User: What surface does this minibinder cover on its target, a DUF3592 domain-containing protein from Acidobacteriota?

Target: MPFLARFRRSKEDPEIARRALLLRAGRLGEATVLGTDPDSEGNLMLSYSYTIGGVDYQSFQSLDAAQLQRQHDYLPGATVPLRYDPHRPANSVVV

Starting binder: SKIEKEIEKIEEKLKEAIKEPFEELKKEGKLKPDVTLDKVHDILLEYGKNFALPISKLFSEEDRKLQMKMMEAAKKALKEIREVLQ

The two are predicted to dock like this:
Amino acid sequence: MPFLARFRRSKEDPEIARRALLLRAGRLGEATVLGTDPDSEGNLMLSYSYTIGGVDYQSFQSLDAAQLQRQHDYLPGATVPLRYDPHRPANSVVV
Amino acid sequence: SKIEKEIEKIEEKLKEAIKEPFEELKKEGKLKPDVTLDKVHDILLEYGKNFALPISKLFSEEDRKLQMKMMEAAKKALKEIREVLQ
Repeated sequence: MPFLARFRRSKEDPEIARRALLLRAGRLGEATVLGTDPDSEGNLMLSYSYTIGGVDYQSFQSLDAAQLQRQHDYLPGATVPLRYDPHRPANSVVV
Repeated sequence: SKIEKEIEKIEEKLKEAIKEPFEELKKEGKLKPDVTLDKVHDILLEYGKNFALPISKLFSEEDRKLQMKMMEAAKKALKEIREVLQ
């Protein structure tokens, strides 16, 4: 039997897998948009804040293609849908 | 160990990468009074694993560009650490 070559390559970016799981199975919440800014590579990054169980969280994420087409949903001060892990609420994604 | 040494290099590289935005935030009075470079470095290493940053605990005033610059460096360091541990 041939051994499968050990690959350092992954078929799926861990960040893409993380977002997919949260969008599929995460608990629904709400976040407040703080703003959008390009990162050092030119990717548009969404900054947001949210409160779960009395704890304040702030995070940012890249906008995917679908979100870029809905970019007008992400103006500063807007309330947007959030998916988060109820066991680790720091783990979140804006819809 | 060899793995620990590689991780220490990555963590030190993160500290160097955040130094400039940290000093700029300090100069502009946007850090809370007791916040040091080491504190920011430790929190970025911890919170990079958790995908959110408790920015309100570190900053007296928001500066999304400088804060994002620090977070980019932290996410890069986390990716490199994961590669070493695999």

Reply: The modelled site is mostly beta strands, bordered by loops and a stretch of helix, though the starting binder has no reliable placement. All structures and outcomes here are computed predictions, not measurements. Each design is compared with the best so far, called the reference.

User: Is S56->Y/E72->H in the binder harmful or helpful to the complex?

Reply: Harmful, by prediction. The changes put rings into a loop and helix 3, but without a dependable pose, contacts cannot explain the drop.

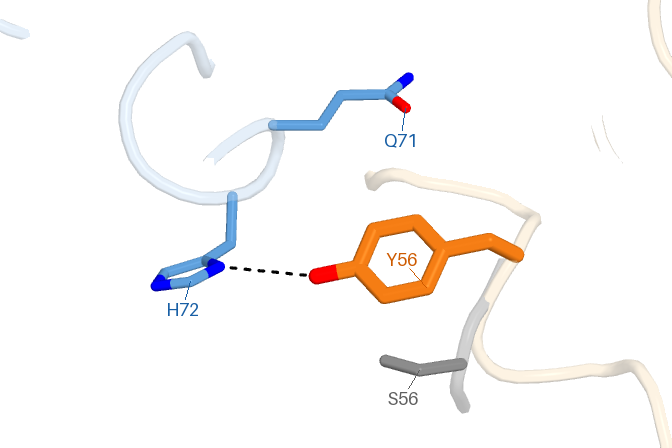
S56->Y near target Q71 and H72, with the old binder overlaid on the new pose, the old side chain gray, the new orange and target residues blue. These views use one predicted model apiece and draw its polar contacts as dashes; the text goes by what most predictions agree on, which may be fewer bonds.

User: Would you estimate that N50->Q improves, impairs or maintains binding?

Reply: It likely impairs predicted binding. This loop amide grows by one carbon, and the binder's placement stays uncertain.

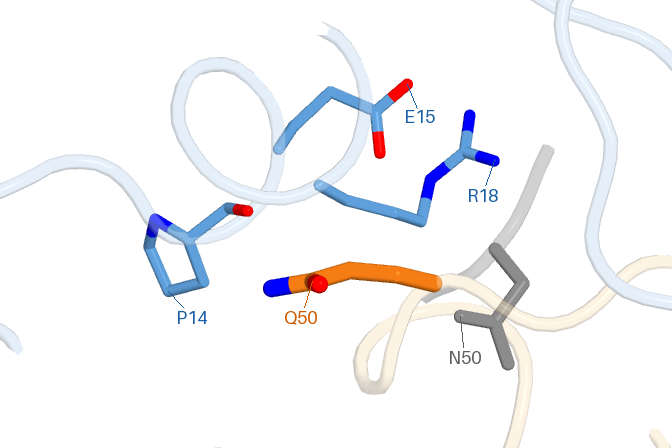
N50->Q near target P14, E15 and R18, with the old binder overlaid on the new pose.

User: Does K75->W enhance affinity over the reference?

Reply: No, predicted affinity diminishes. A bulky aromatic replaces a positive charge on helix 3, with no trustworthy contacts to interpret.

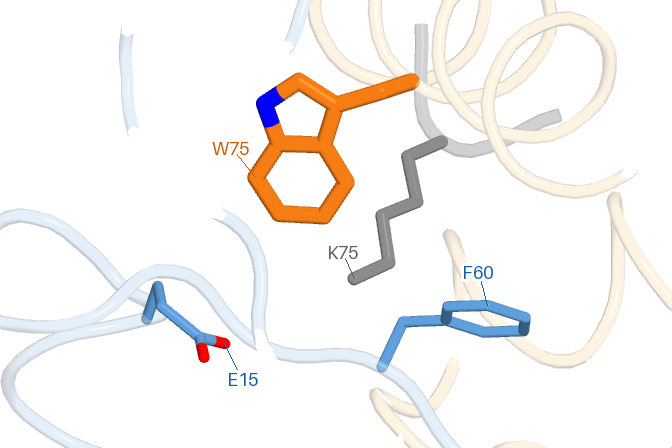
K75->W with target E15 and F60.

User: Does F51->M make it bind better?

Reply: No, modelled binding stays about the same. The loop residue remains hydrophobic, and the pose remains unsettled.

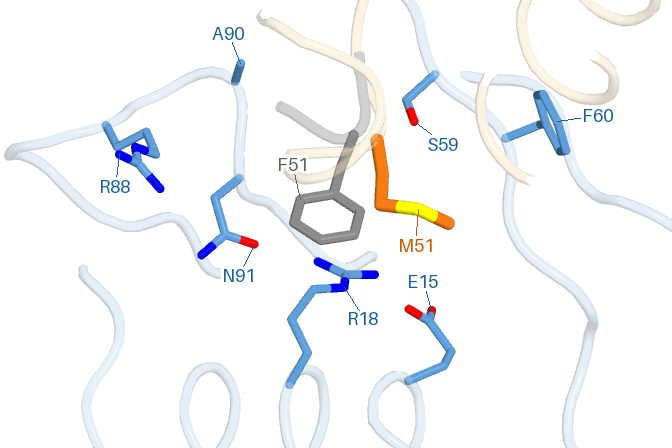
F51->M with target E15, R18, S59 and A90.

User: True or false: L53->I would favor binding.

Reply: False; computed binding is essentially unaffected. Moving the branch on this loop side chain does not resolve the placement.

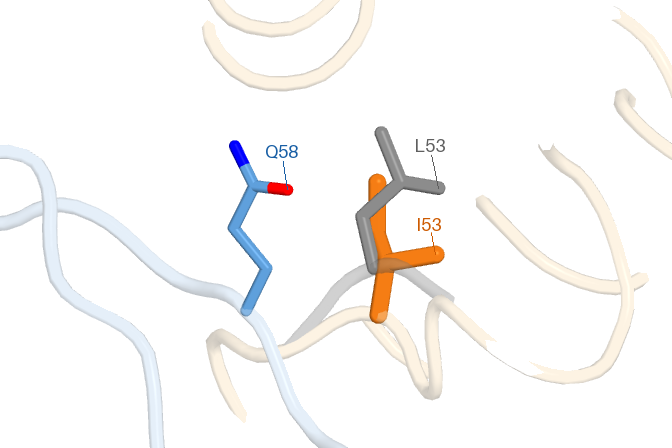
L53->I with target Q58.

User: Does A52->I cost us anything?

Reply: Yes, predicted binding falls. The loop gains bulk, but the pose is too uncertain to show why that hurts. The starting design remains the reference.

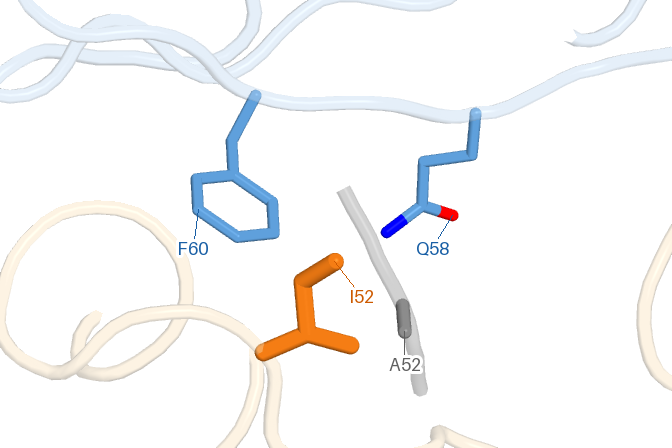
A52->I near target Q58 and F60, with the old binder overlaid on the new pose.

User: Is F51->G/I55->T harmful or helpful?

Reply: Helpful in the prediction, and this becomes the reference. The binder now has a credible pose. In its loop, T55 hydrogen-bonds to the backbone of target D56, including through its own backbone, and rests against target Q58. Binder G51 only grazes target S59 and A90. Glycine's flexibility and threonine's polarity may let the loop lie along the strand, though neither change can be credited alone.

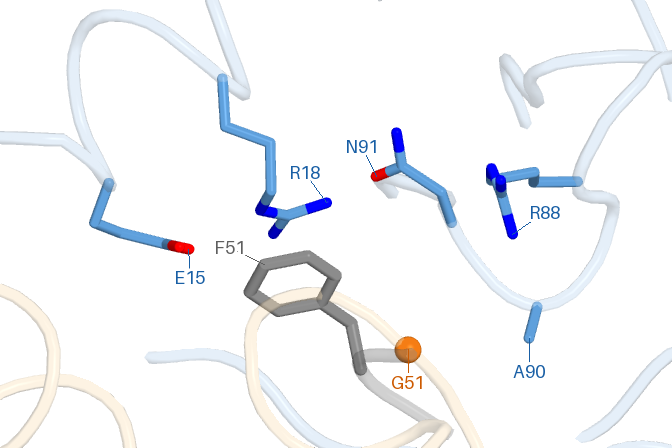
F51->G with target E15, R18, R88 and A90.

User: Should K75->R improve, impair or maintain binding?

Reply: It likely improves predicted binding, and is carried forward. Lysine hydrogen-bonds to the backbone of target F60. Arginine keeps that bond, lies against F60 and also bonds to target S59, plausibly because its flat guanidinium offers more donors and more surface. Nearby, binder M68, M71 and E72 gain packing against target D39, S59 and S40, respectively.

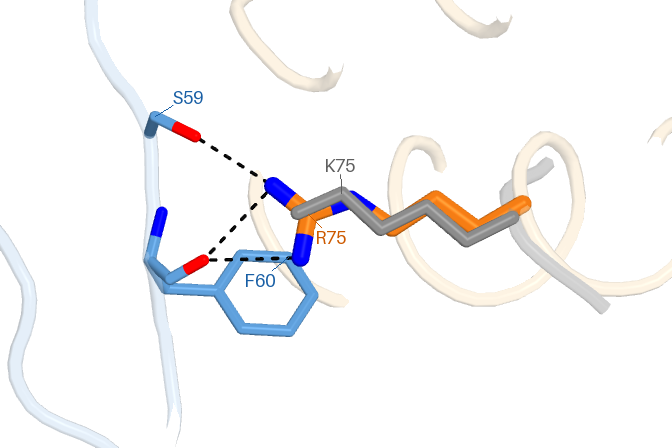
K75->R with target S59 and F60.

User: Does K49->G/E62->P show enhanced affinity?

Reply: Yes, modelled affinity is enhanced, and both loop changes join the reference. Binder position 49 has no lasting target contact either way. At 62, glutamate brushes target L34 and Q58, and proline only Q58. Binder K57 gains contact with target V55. The direct contacts explain little, so loop shape may be responsible.

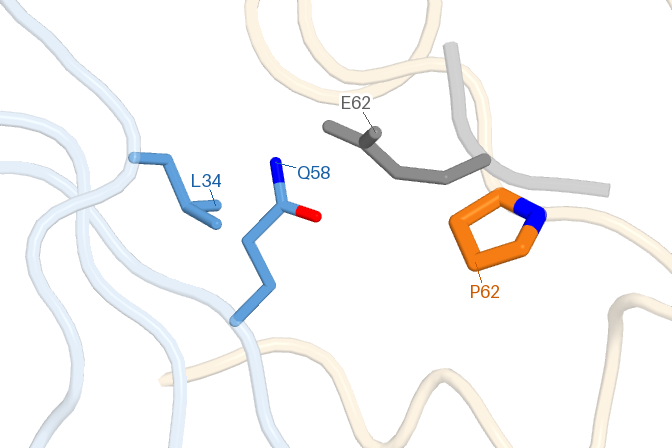
E62->P with target L34 and Q58.

User: Does S56->R/M68->V make it bind better?

Reply: No, it is predicted to bind far worse, and no longer docks reliably. In the reference, binder S56 hydrogen-bonds to the backbone of target D56, while M68 on helix 3 nestles among target D37, D39, M45 and F60. Arginine may disturb the pairing, or valine may lack the reach, or both.

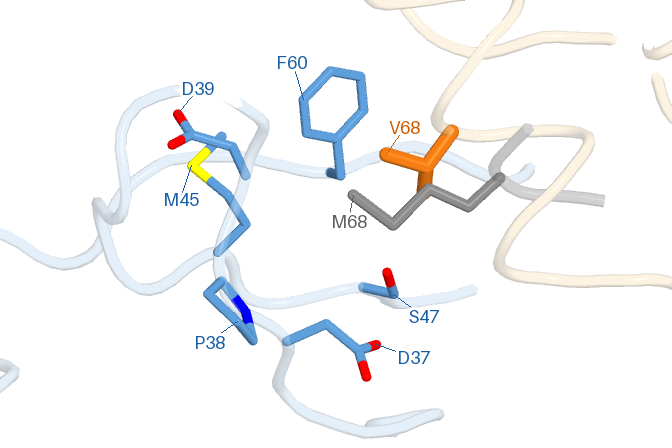
M68->V with target D37, D39, M45 and F60.

User: True or false: Q86->E would favor binding.

Reply: False; expected binding is about the same, so Q86 stays. This terminal glutamine has no persistent target contact, and glutamate merely skims target K11, apparently too lightly for the opposite charges to matter.

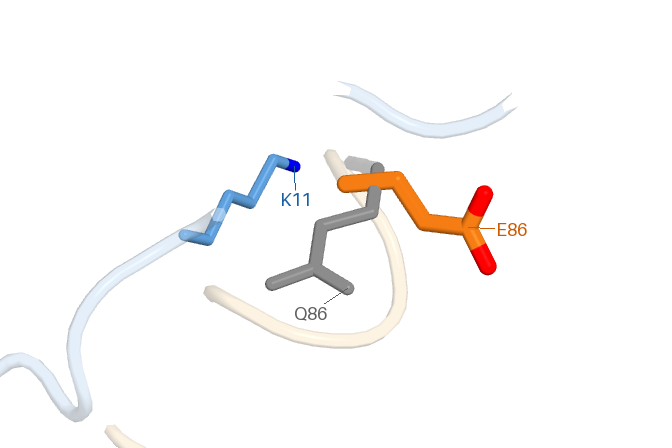
Q86->E with target K11.

User: Does N50->W/L53->N cost any binding?

Reply: Yes, much predicted binding is lost. Binder N50 hydrogen-bonds to target E15 and touches E15 and R18, whereas tryptophan keeps only the R18 contact. Binder position 53 retains its backbone bond to target Q58, but binder K57 leaves target V55. A small amide may suit this charged helix better, although losing leucine could also contribute.

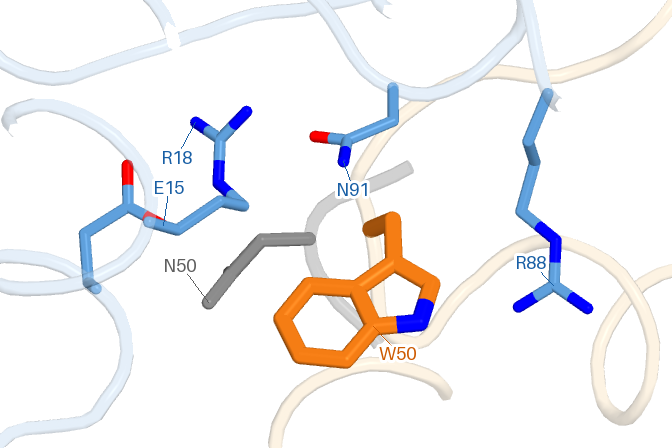
N50->W with target E15, R18, R88 and N91.

User: Is P54->F/E72->N harmful or helpful?

Reply: Very harmful in the model. Binder P54 sits against target Y57, while phenylalanine finds no stable partner. On helix 3, asparagine removes a like-charge pairing with target D39 and still touches it, but gives up glutamate's hydrogen bonds and packing with target S40. The pose shifts, separating binder A52 from target Y50, Y57 and A90. New contacts, including a salt bridge from binder E11 to target R6, apparently cannot compensate.

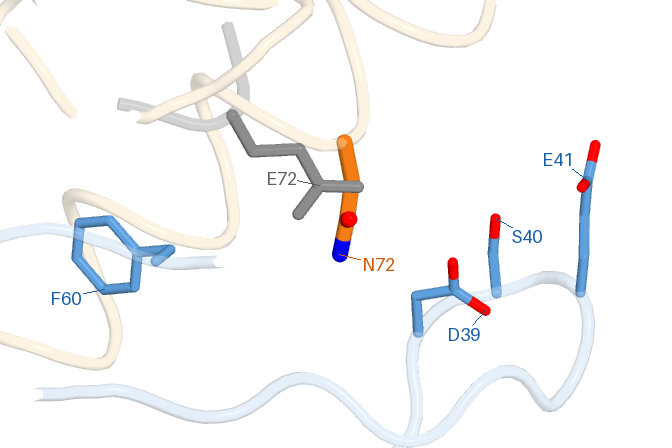
E72->N with target D39, S40, E41 and F60.

User: Would T55->K/P62->E improve, impair or maintain binding?

Reply: It likely impairs computed binding. Lysine keeps the backbone pairing with target D56 and spreads along D56, Y57 and Q58, but lacks threonine's additional hydrogen bond. The restored glutamate meets target L34, while binder K57 loses target V55. The missing bond or proline's rigidity may matter more than the added packing.

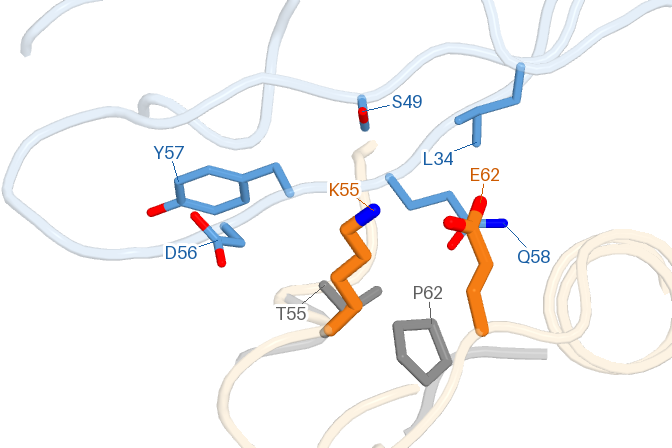
T55->K/P62->E with target L34, D56, Y57 and Q58.

User: Does K57->I/R75->M enhance affinity?

Reply: No, predicted affinity is greatly diminished. Isoleucine scarcely reaches target V55, where lysine rests, and methionine loses arginine's hold on target S59 and F60. Binder M71 and E72 also let go of target S59 and S40. This fits a need for side-chain hydrogen-bond donors at binder position 75, though the changes are not separated here.

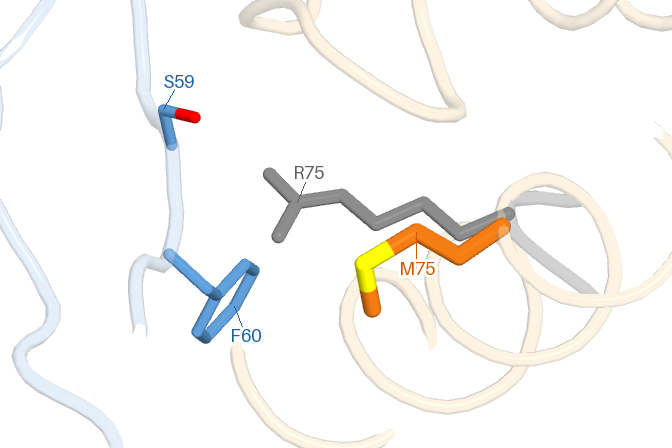
R75->M with target S59 and F60.

User: Does T55->G/M68->L make it bind better?

Reply: No, modelled binding is far worse. Glycine retains only the backbone pairing with target D56. Leucine touches target F60 but misses D37, D39 and M45, and binder M71 loses target S59. Both changes thin the interface, and methionine's long, unbranched chain may fit this patch better.

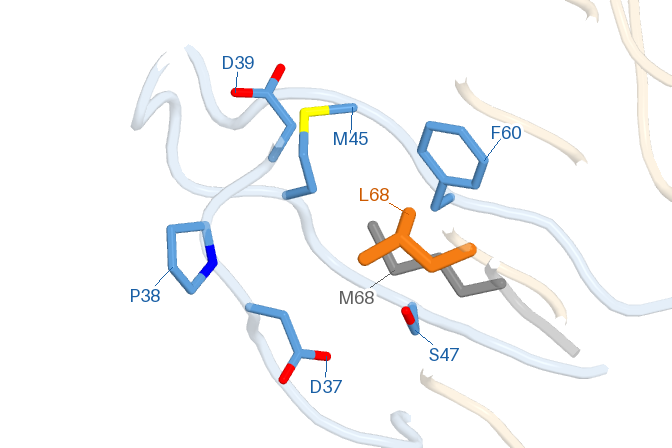
M68->L with target D37, D39, M45 and F60.

User: True or false: R64->G would favor binding.

Reply: False; it is predicted to disfavor binding. This helix 3 arginine lies against target L34 and S47 and forms a salt bridge with target D37. Glycine offers just a backbone hydrogen bond to S47. Some contacts appear elsewhere, but binder T55 and S56 lose bonds to the backbone of target D56. Arginine's charge and reach probably help anchor the helix.

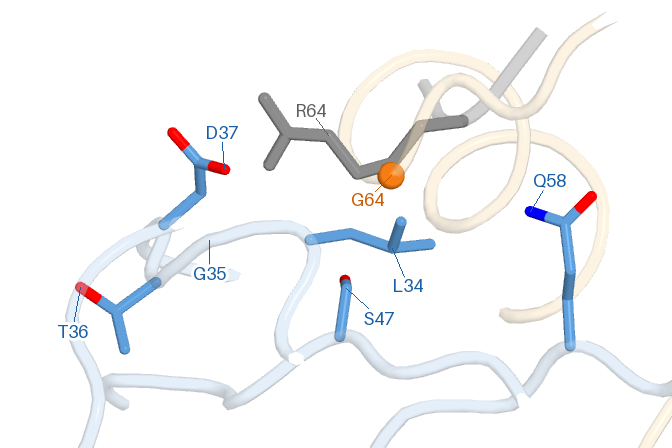
R64->G with target L34, D37, S47 and Q58.

User: Does Q67->I cost us anything?

Reply: No, it gains substantially in predicted binding and becomes the reference. On helix 3, glutamine's hydrogen bond to target Q58 gives way to isoleucine packing against that residue, while the backbone of binder R64 gains a bond to Q58. Target Q58 thus keeps a polar partner and acquires a nonpolar neighbor, which may explain the gain.

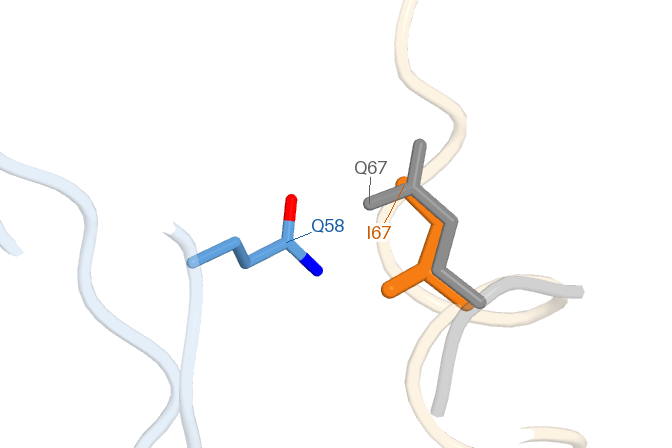
Q67->I with target Q58.

User: Which design is best overall?

Reply: The one carrying K49->G/F51->G/I55->T/E62->P/Q67->I/K75->R. It ranks far above the start, with a confidently predicted interface.

Its sequence: SKIEKEIEKIEEKLKEAIKEPFEELKKEGKLKPDVTLDKVHDILLEYGGNGALPTSKLFSEPDRKLIMKMMEAARKALKEIREVLQ

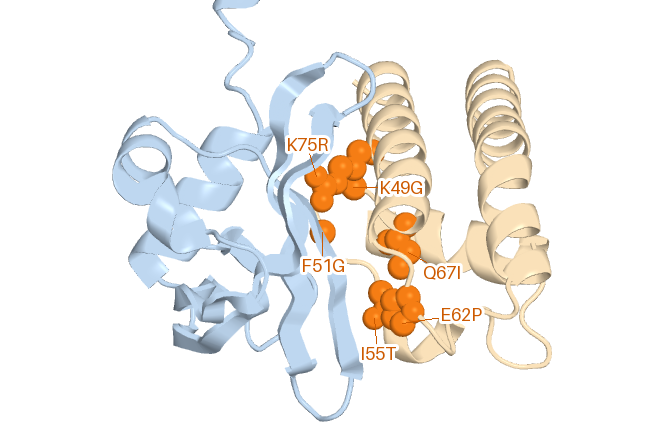
The final complex, with the target pale blue, the binder pale orange and side chains that differ from the start as orange spheres.

User: What does this target want from a binder?

Reply: The predictions favor a loop paired with the target's backbone: binder A52 with target A90, L53 with Q58, and T55 and S56 with D56. They favor small hydroxyl side chains at binder positions 55 and 56, proline at 54 against target Y57, and asparagine at 50 beside target E15. Glycines at 49 and 51 and proline at 62 may help shape the loop. Most of this evidence comes from paired changes, so individual roles are tentative.

On binder helix 3, single changes support arginine at 64 for target D37, nonpolar isoleucine at 67 for target Q58, and arginine at 75 for target S59 and F60. Paired changes suggest keeping flexible methionine at 68 and glutamate at 72, which bonds to target S40 despite the nearby negative charge.

Designs fare worse in the predictions when they add bulk at binder positions 50, 52 or 54 to 56, put a branched residue at 68, or remove either arginine.